The starting design was a nanobody seated against the strands and adjoining loops of archaeal translation initiation factor 5A, which it met with CDR2, CDR3 and one framework face. All structures and outcomes here came from computational prediction rather than measurement, and may not reflect real binding.

Target sequence: MDKKVVTVGSLRVGGYVVIDNAPCVIKDIQISKPGKHGSTKARVEAMGVFDDKKRIFISPTSDKIDVPIVEKKEAQVLSVHENKANVMDIETYETFDILIPDELKNQIKEGIQVVYWVVMDQKIIRQVK

Starting nanobody: QVQLQESGGGLVQPGGSLRLSCAASGFTSSNYVDNWVRQAPGEGREWVSSIFGSSGSPYYADSVKGRFTIARDNVKNTLYLLMDSLKSDDTAVYYCARIELAPPRGSKNIISWGQGTQVTVSS

Predicted starting complex, target first:
Amino acid sequence: MDKKVVTVGSLRVGGYVVIDNAPCVIKDIQISKPGKHGSTKARVEAMGVFDDKKRIFISPTSDKIDVPIVEKKEAQVLSVHENKANVMDIETYETFDILIPDELKNQIKEGIQVVYWVVMDQKIIRQVK
Amino acid sequence: QVQLQESGGGLVQPGGSLRLSCAASGFTSSNYVDNWVRQAPGEGREWVSSIFGSSGSPYYADSVKGRFTIARDNVKNTLYLLMDSLKSDDTAVYYCARIELAPPRGSKNIISWGQGTQVTVSS
Repeated sequence: MDKKVVTVGSLRVGGYVVIDNAPCVIKDIQISKPGKHGSTKARVEAMGVFDDKKRIFISPTSDKIDVPIVEKKEAQVLSVHENKANVMDIETYETFDILIPDELKNQIKEGIQVVYWVVMDQKIIRQVK
Repeated sequence: QVQLQESGGGLVQPGGSLRLSCAASGFTSSNYVDNWVRQAPGEGREWVSSIFGSSGSPYYADSVKGRFTIARDNVKNTLYLLMDSLKSDDTAVYYCARIELAPPRGSKNIISWGQGTQVTVSS
């Protein structure tokens, strides 16, 4: 299970949402209440977690939408080659290659621990511990 | 494949010291990371310490930093964990593990585990 269903009205800035089958972080929410006869609508602006693409949707706040389940995990860096690190999850001891974010490039070296996220079967390093 | 055998566990009073050993035998590559991992009763495994075979650089979990020392004797092909200032929370089965690092664009890493040695800290 990598997604769950919530109402659009429950979304918050800094939270997550699935748009066009991509996990996104919410950057802005604008609520509008048209006249006496319209439904409350939300305009949600978000950025893709993995592709950095801006996405926008407009929907009634009562509508349903998917949000990703984010799993936060820790790993030890075993080696670094080019823009990737080979890491070991410190609870499962599974090893895998993962991209090194440009902003962490100078901090990622063998032996250190990182926090990484699993979001819709994709992995991303979020911080150095 | 490498075979690993731990020894040196036992019963010790709080504040005491122990030295664990892990003898490695059999074929192993020269590029590896050796680890100590512990498991308390009813709990998951907890990483304790690592030492990189090539650099000799040691790393420690925050819970043991300053009290435990990992070391390797390359002549005897033996990994050690020197445990000082032992506390009841250190009670666990201690395992050594070797991760043989695959070259880039190659096969997967290989992990080998020892059988474990019991450390009990009680007054």

Numbering runs sequentially along each chain, not by an antibody scheme. The binder's framework residues Val37, Arg45 and Trp113 gathered around target Tyr93, while its Phe52, Ile99 and Leu101 covered target Leu78. Binder Ser50, Tyr59 and Asn109 supplied hydrogen bonds.

The first round changed Tyr59 to Asn in CDR2. The tyrosine had lain against target Gly111 and hydrogen-bonded to the backbone of target Glu110. The variant showed a predicted loss in affinity and could not be placed reliably. Asparagine was probably too small to replace the ring's flat packing surface.

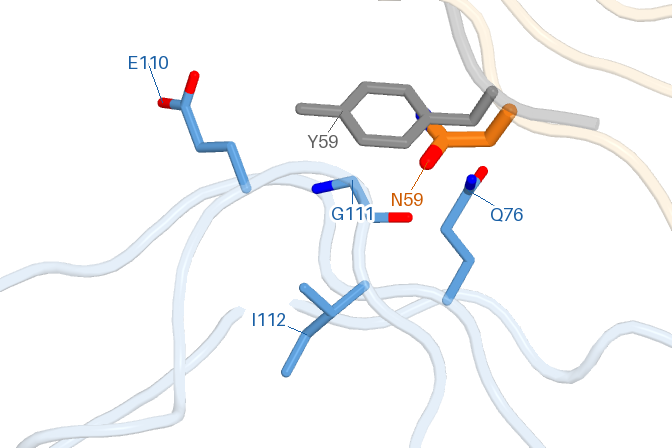
Binder Tyr59 to Asn, with the old side chain gray, the new one orange, and target Gln76, Glu110, Gly111 and Ile112 blue. The close-ups each come from a single predicted structure, whose polar contacts are dashed; the text follows the consensus of the predictions, so the two can differ.

The next round paired Tyr59 to His with Ser55 to Thr, at a CDR2 serine that had only grazed target Glu110. With both introduced, binding was expected to stay about the same. Thr55 made no lasting contact, but His59 rested on target Gly111 and hydrogen-bonded to its backbone, suggesting that another ring could serve. The starting design remained the current lead.

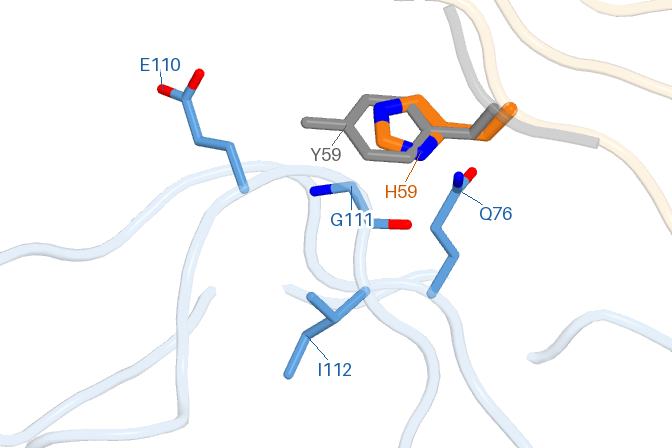
Binder Tyr59 to His beside target Glu110 and Gly111.

Ser50 to Arg replaced the CDR2 hydroxyl that bonded to target Gln76. Predicted affinity sank far below that of the current lead. No dependable binding mode emerged, and I suspect the long, charged arginine lacked room.

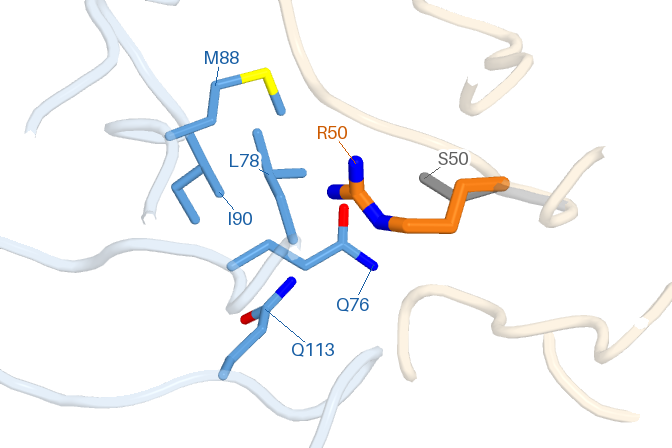
Binder Ser50 to Arg, overlaid on the earlier design's pose, near target Gln76, Leu78 and Met88.

In CDR3, Pro104 to His altered a residue that leaned on target His81. According to the model, this likely had little effect on binding. The histidine found no steady partner, while the backbone of binder Gly106 gained a hydrogen bond to target Asp97, perhaps compensating. The change was not kept.

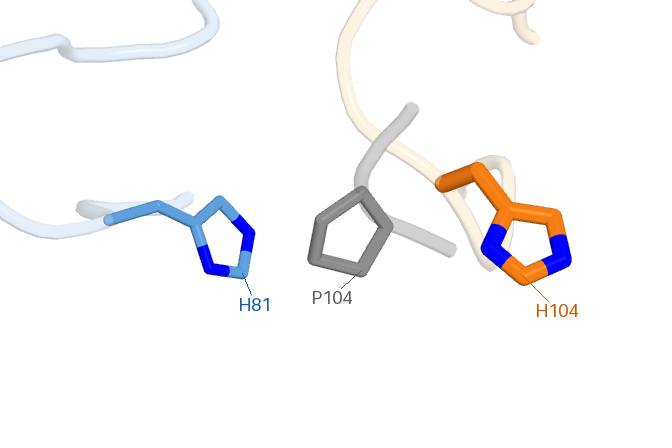
Binder Pro104 to His beside target His81.

Phe52 to Gly removed the CDR2 ring spanning target Leu78, Glu110 and Gly111. This variant lost a great deal of predicted affinity, and its placement became uncertain. Glycine presumably left that surface uncovered and may also have loosened the loop.

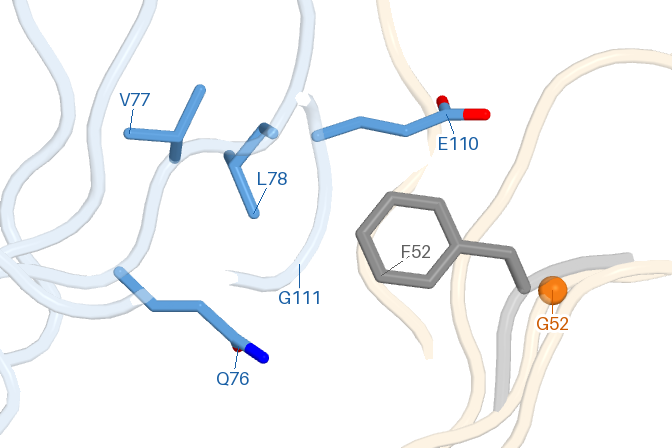
Binder Phe52 to Gly, overlaid on the earlier design's pose, with target Leu78, Glu110 and Gly111.

Asn109 to Tyr changed the CDR3 amide that hydrogen-bonded to target Asn86 and Thr95. Modelled binding afterward was sharply reduced. There was no trustworthy geometry to inspect, but a bulky tyrosine probably could not reproduce those close polar contacts with the strands.

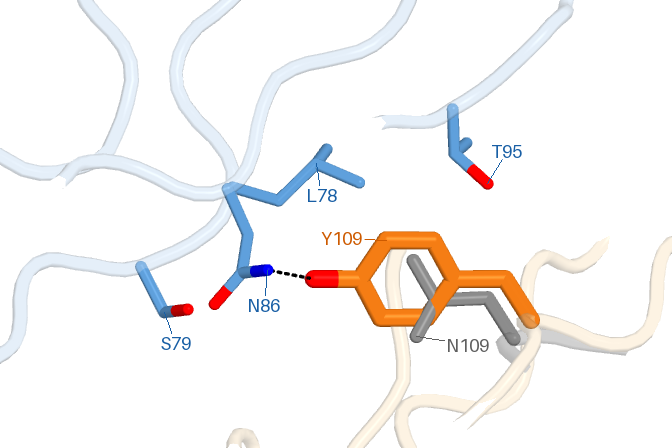
Binder Asn109 to Tyr near target Asn86 and Thr95.

Val33 to Leu lengthened a CDR1 side chain that just brushed target Leu78. The computed result was a loss in affinity, without a well-defined complex. Although leucine kept the hydrophobic character, its extra reach may have crowded the interface.

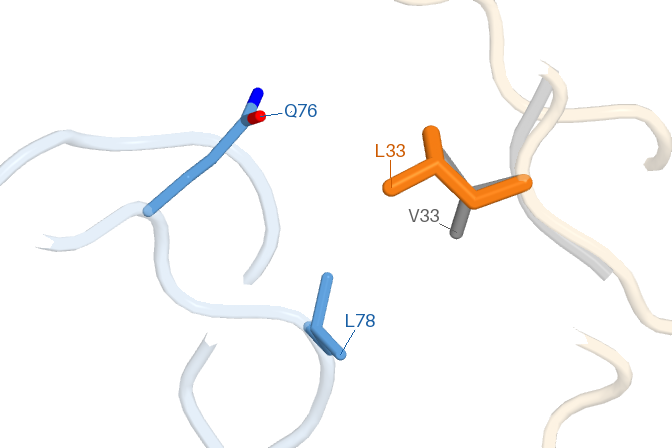
Binder Val33 to Leu near target Gln76 and Leu78.

Ser50 to Tyr and Leu101 to Gln came together, replacing a hydrogen bond partner of target Gln76 and a CDR3 contact with target Leu78. With this pair, binding was predicted to weaken greatly, and the nanobody found no convincing seat. Crowding at position 50 or a polar group against the target leucine could each have been responsible.

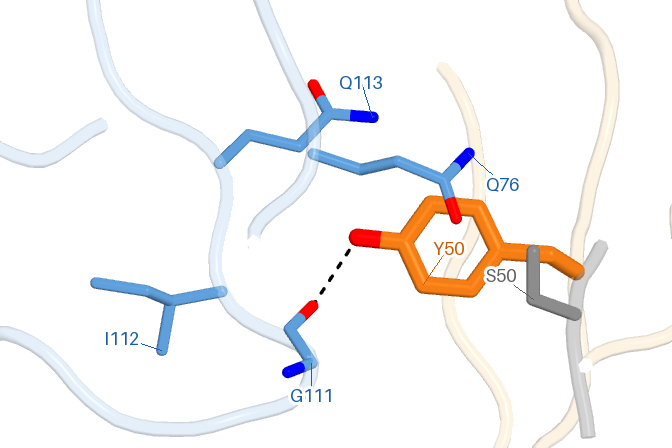
Binder Ser50 to Tyr near target Gln76, Gly111 and Gln113.

Ile111 to Tyr put a ring at a CDR3 position that had lightly touched target Tyr93. The variant's computed affinity fell below the current lead's. Its orientation was unresolved, though a rigid ring may have fitted poorly beside a target tyrosine already surrounded by framework residues.

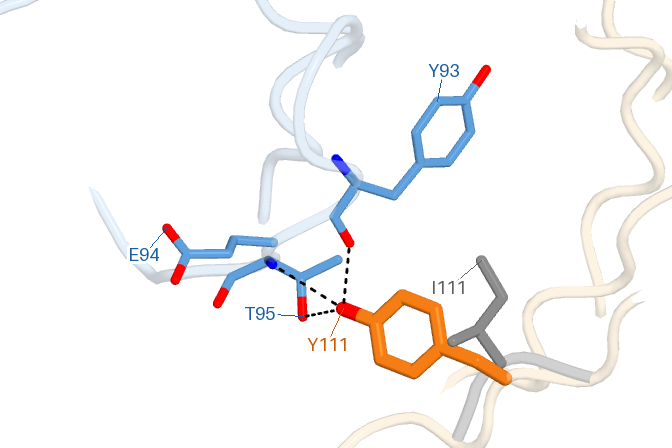
Binder Ile111 to Tyr near target Tyr93, Glu94 and Thr95.

Val33 to Trp with Ser50 to Phe enlarged the residues that had brushed target Leu78 and bonded to target Gln76. By the model's account, the pair likely diminished binding severely. No reliable arrangement was found. The two effects could not be separated, but both changes added bulk where space seemed limited.

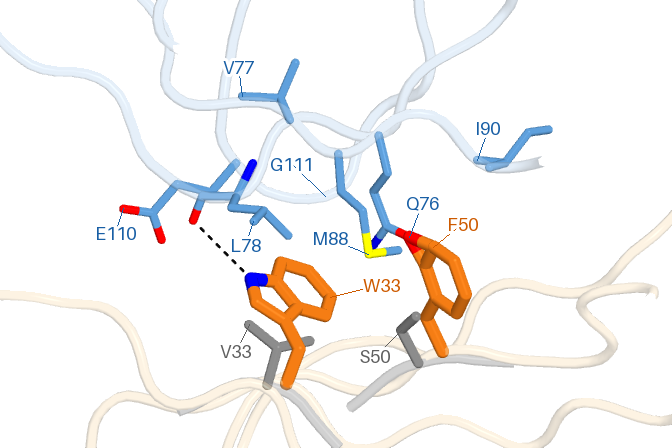
Binder Val33 to Trp and Ser50 to Phe around target Gln76, Leu78 and Met88.

Leu101 to Val shortened a CDR3 side chain resting on target Leu78. The variant roughly kept its predicted affinity. Valine only skimmed target Leu78, Ser79 and Asn86, so close packing here seemed dispensable. The starting design was still the current lead.

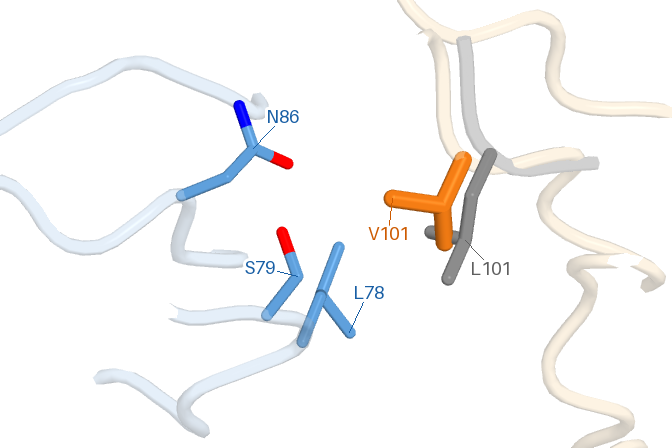
Binder Leu101 to Val near target Leu78, Ser79 and Asn86.

Arg105 to Phe replaced a CDR3 residue with no persistent target contact. Binding after this change was predicted to improve, and the variant became the current lead. The phenylalanine lay across target Ser79, His81, Lys84, Ala85, Asn86 and Asp97. Elsewhere, binder Trp47 picked up target Tyr93, binder Phe52 reached target Gln76, and binder Ser55 hydrogen-bonded to target Glu110. Even a fairly polar strand surface offers backbone and side-chain carbons for packing, and a flat ring probably used them better than a mobile arginine.

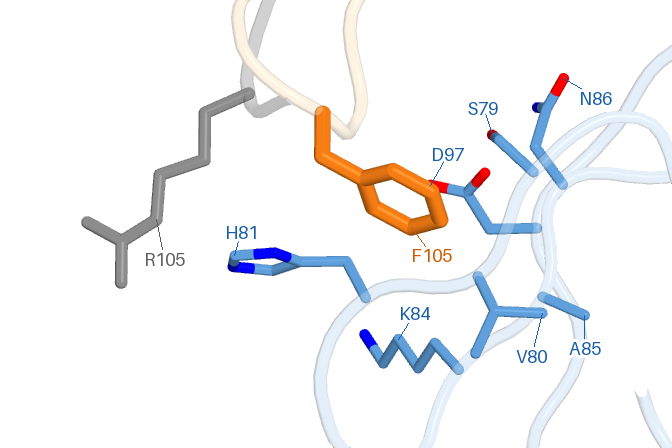
Binder Arg105 to Phe with target Ser79, His81, Lys84, Asn86 and Asp97.

On that background, Ser50 to His and Phe105 to His altered both the partner of target Gln76 and the ring lying over the strands. The prediction was a large loss in affinity, with no settled docking. Histidine may have been too big at position 50, too polar at 105, or both.

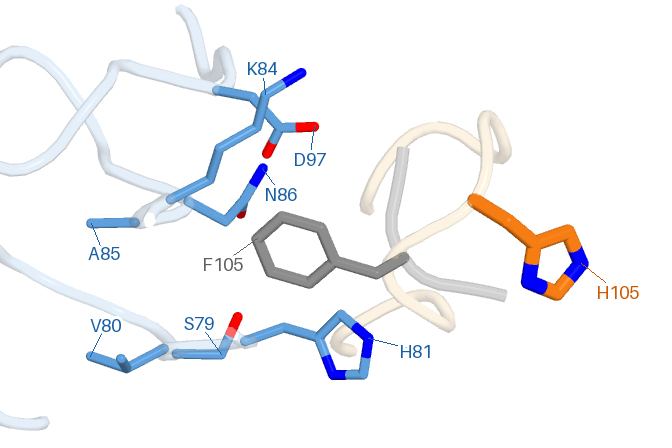
Binder Phe105 to His with target His81, Lys84, Asn86 and Asp97.

Tyr59 to Ser exchanged the ring contacting target Glu110 and Gly111 for a small hydroxyl side chain. Once it was introduced, binding was expected to weaken. Ser59 hydrogen-bonded to target Gln76 and binder Trp47 met target Gln113, but binder Phe52 lost target Gln76 and binder Ser55 lost its bond to target Glu110. The new contacts apparently could not make up for the missing ring.

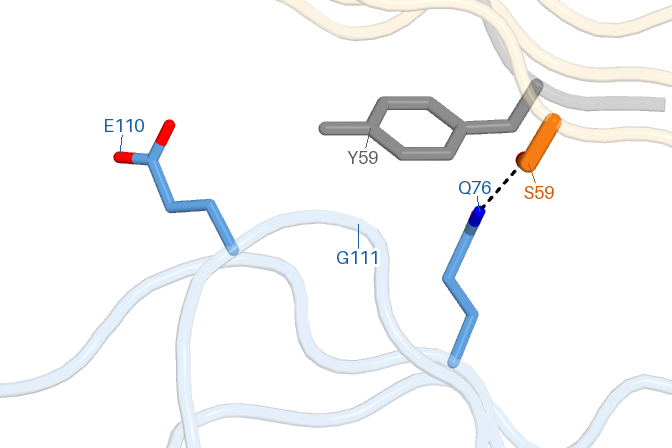
Binder Tyr59 to Ser near target Gln76, Glu110 and Gly111.

Ile99 to Val and Ile111 to Met were combined in CDR3, where Ile99 had contacted target Leu78 and Met88, and Ile111 had scarcely reached target Tyr93. Predicted affinity rose above that of the current lead, and both changes were carried forward with Phe105. Val99 retained only target Leu78, while Met111 settled against target Met88 and Tyr93, and binder Trp47 gained target Ile90. Flexible methionine may have fitted this hydrophobic patch where tyrosine had not, perhaps helped by the smaller valine, but neither change was tested alone.

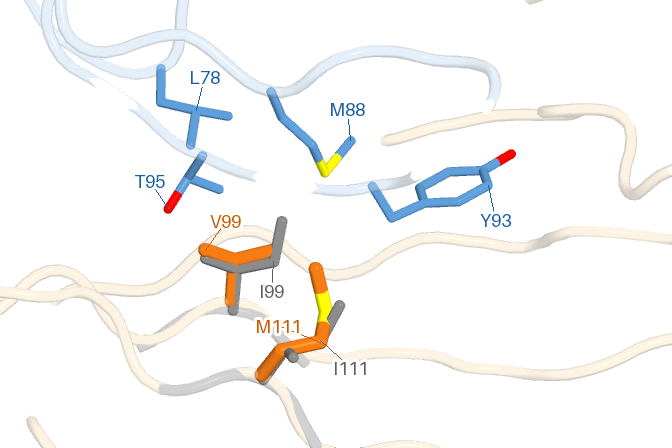
Binder Ile99 to Val and Ile111 to Met with target Leu78, Met88 and Tyr93.

Ser54 to Tyr enlarged a CDR2 residue in glancing contact with target Glu110. The model suggested that this likely made little difference to binding. The tyrosine held no stable contact, presumably facing solvent, and was not retained.

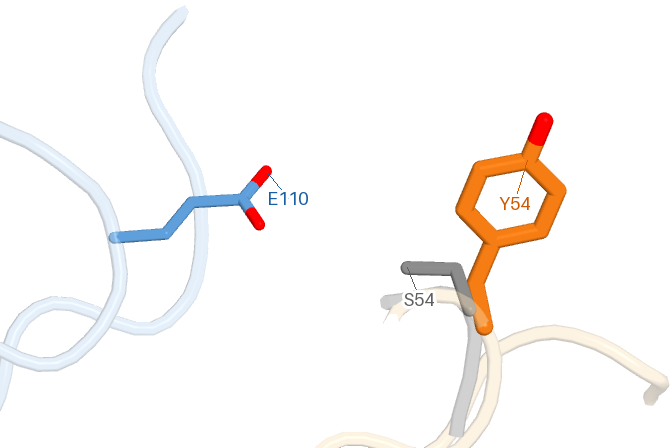
Binder Ser54 to Tyr near target Glu110.

Tyr59 to Phe removed the hydroxyl from a ring that, in the current lead, simply lay on target Gly111. The variant kept about the same modelled affinity. Phenylalanine preserved that contact, although binder Phe52 lost touch with target Gln76. This fitted the idea that the ring mattered more than its hydroxyl, and the current lead stayed as it was.

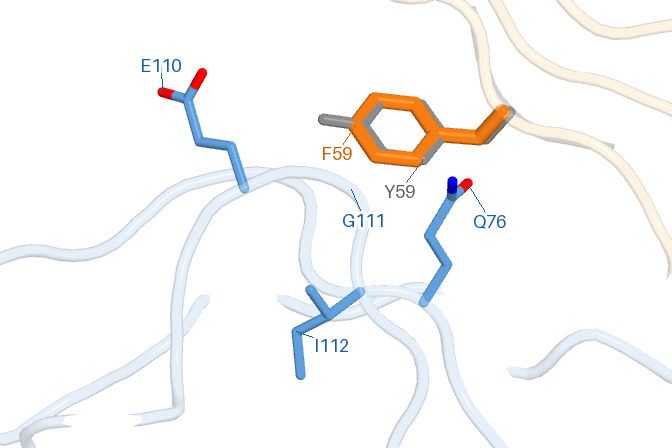
Binder Tyr59 to Phe near target Gln76, Glu110 and Gly111.

The best design overall carried Ile99 to Val, Arg105 to Phe and Ile111 to Met. Its predicted binding ranked far above that of the start, with moderate confidence in the modelled interface.

Final nanobody: QVQLQESGGGLVQPGGSLRLSCAASGFTSSNYVDNWVRQAPGEGREWVSSIFGSSGSPYYADSVKGRFTIARDNVKNTLYLLMDSLKSDDTAVYYCARVELAPPFGSKNIMSWGQGTQVTVSS

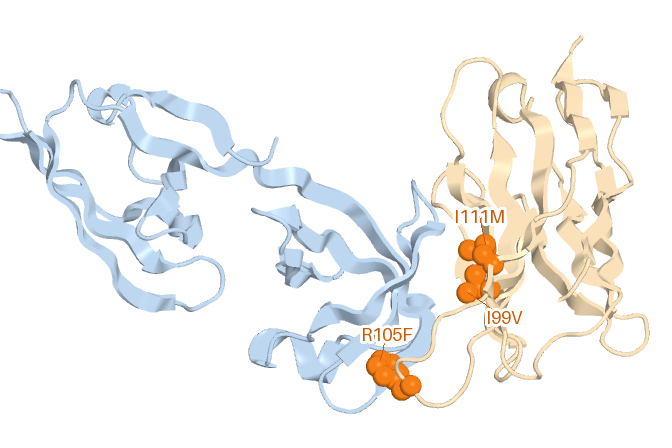
The whole final complex, with the target pale blue, the binder pale orange, and side chains that differ from the start as orange spheres.

Taken together, the predictions favored a binder that covered this target's exposed hydrophobic residues with closely fitted side chains. Target Leu78 took the binder's aromatic Phe52 and aliphatic residues at 33, 99 and 101. Target Tyr93 took framework Val37, Arg45, Trp47 and Trp113, joined by Met111, which was favored in combination with Val99. On the binder's flanks, the preferences were for phenylalanine at 105, over the strands around target His81 and Asn86, and for a ring at 59, against target Gly111.

The favored polar contacts were compact: binder Ser50 to target Gln76, and binder Asn109 to target Asn86 and Thr95. Binder positions 54, 55 and 104 tolerated the substitutions tried without predicted benefit. The predictions argued against stripping the binder's rings from 52 or 59, placing tyrosine at 109 or 111, and adding bulk at 33 or especially 50, where every variant with a larger residue ranked far lower, though only arginine was tried alone.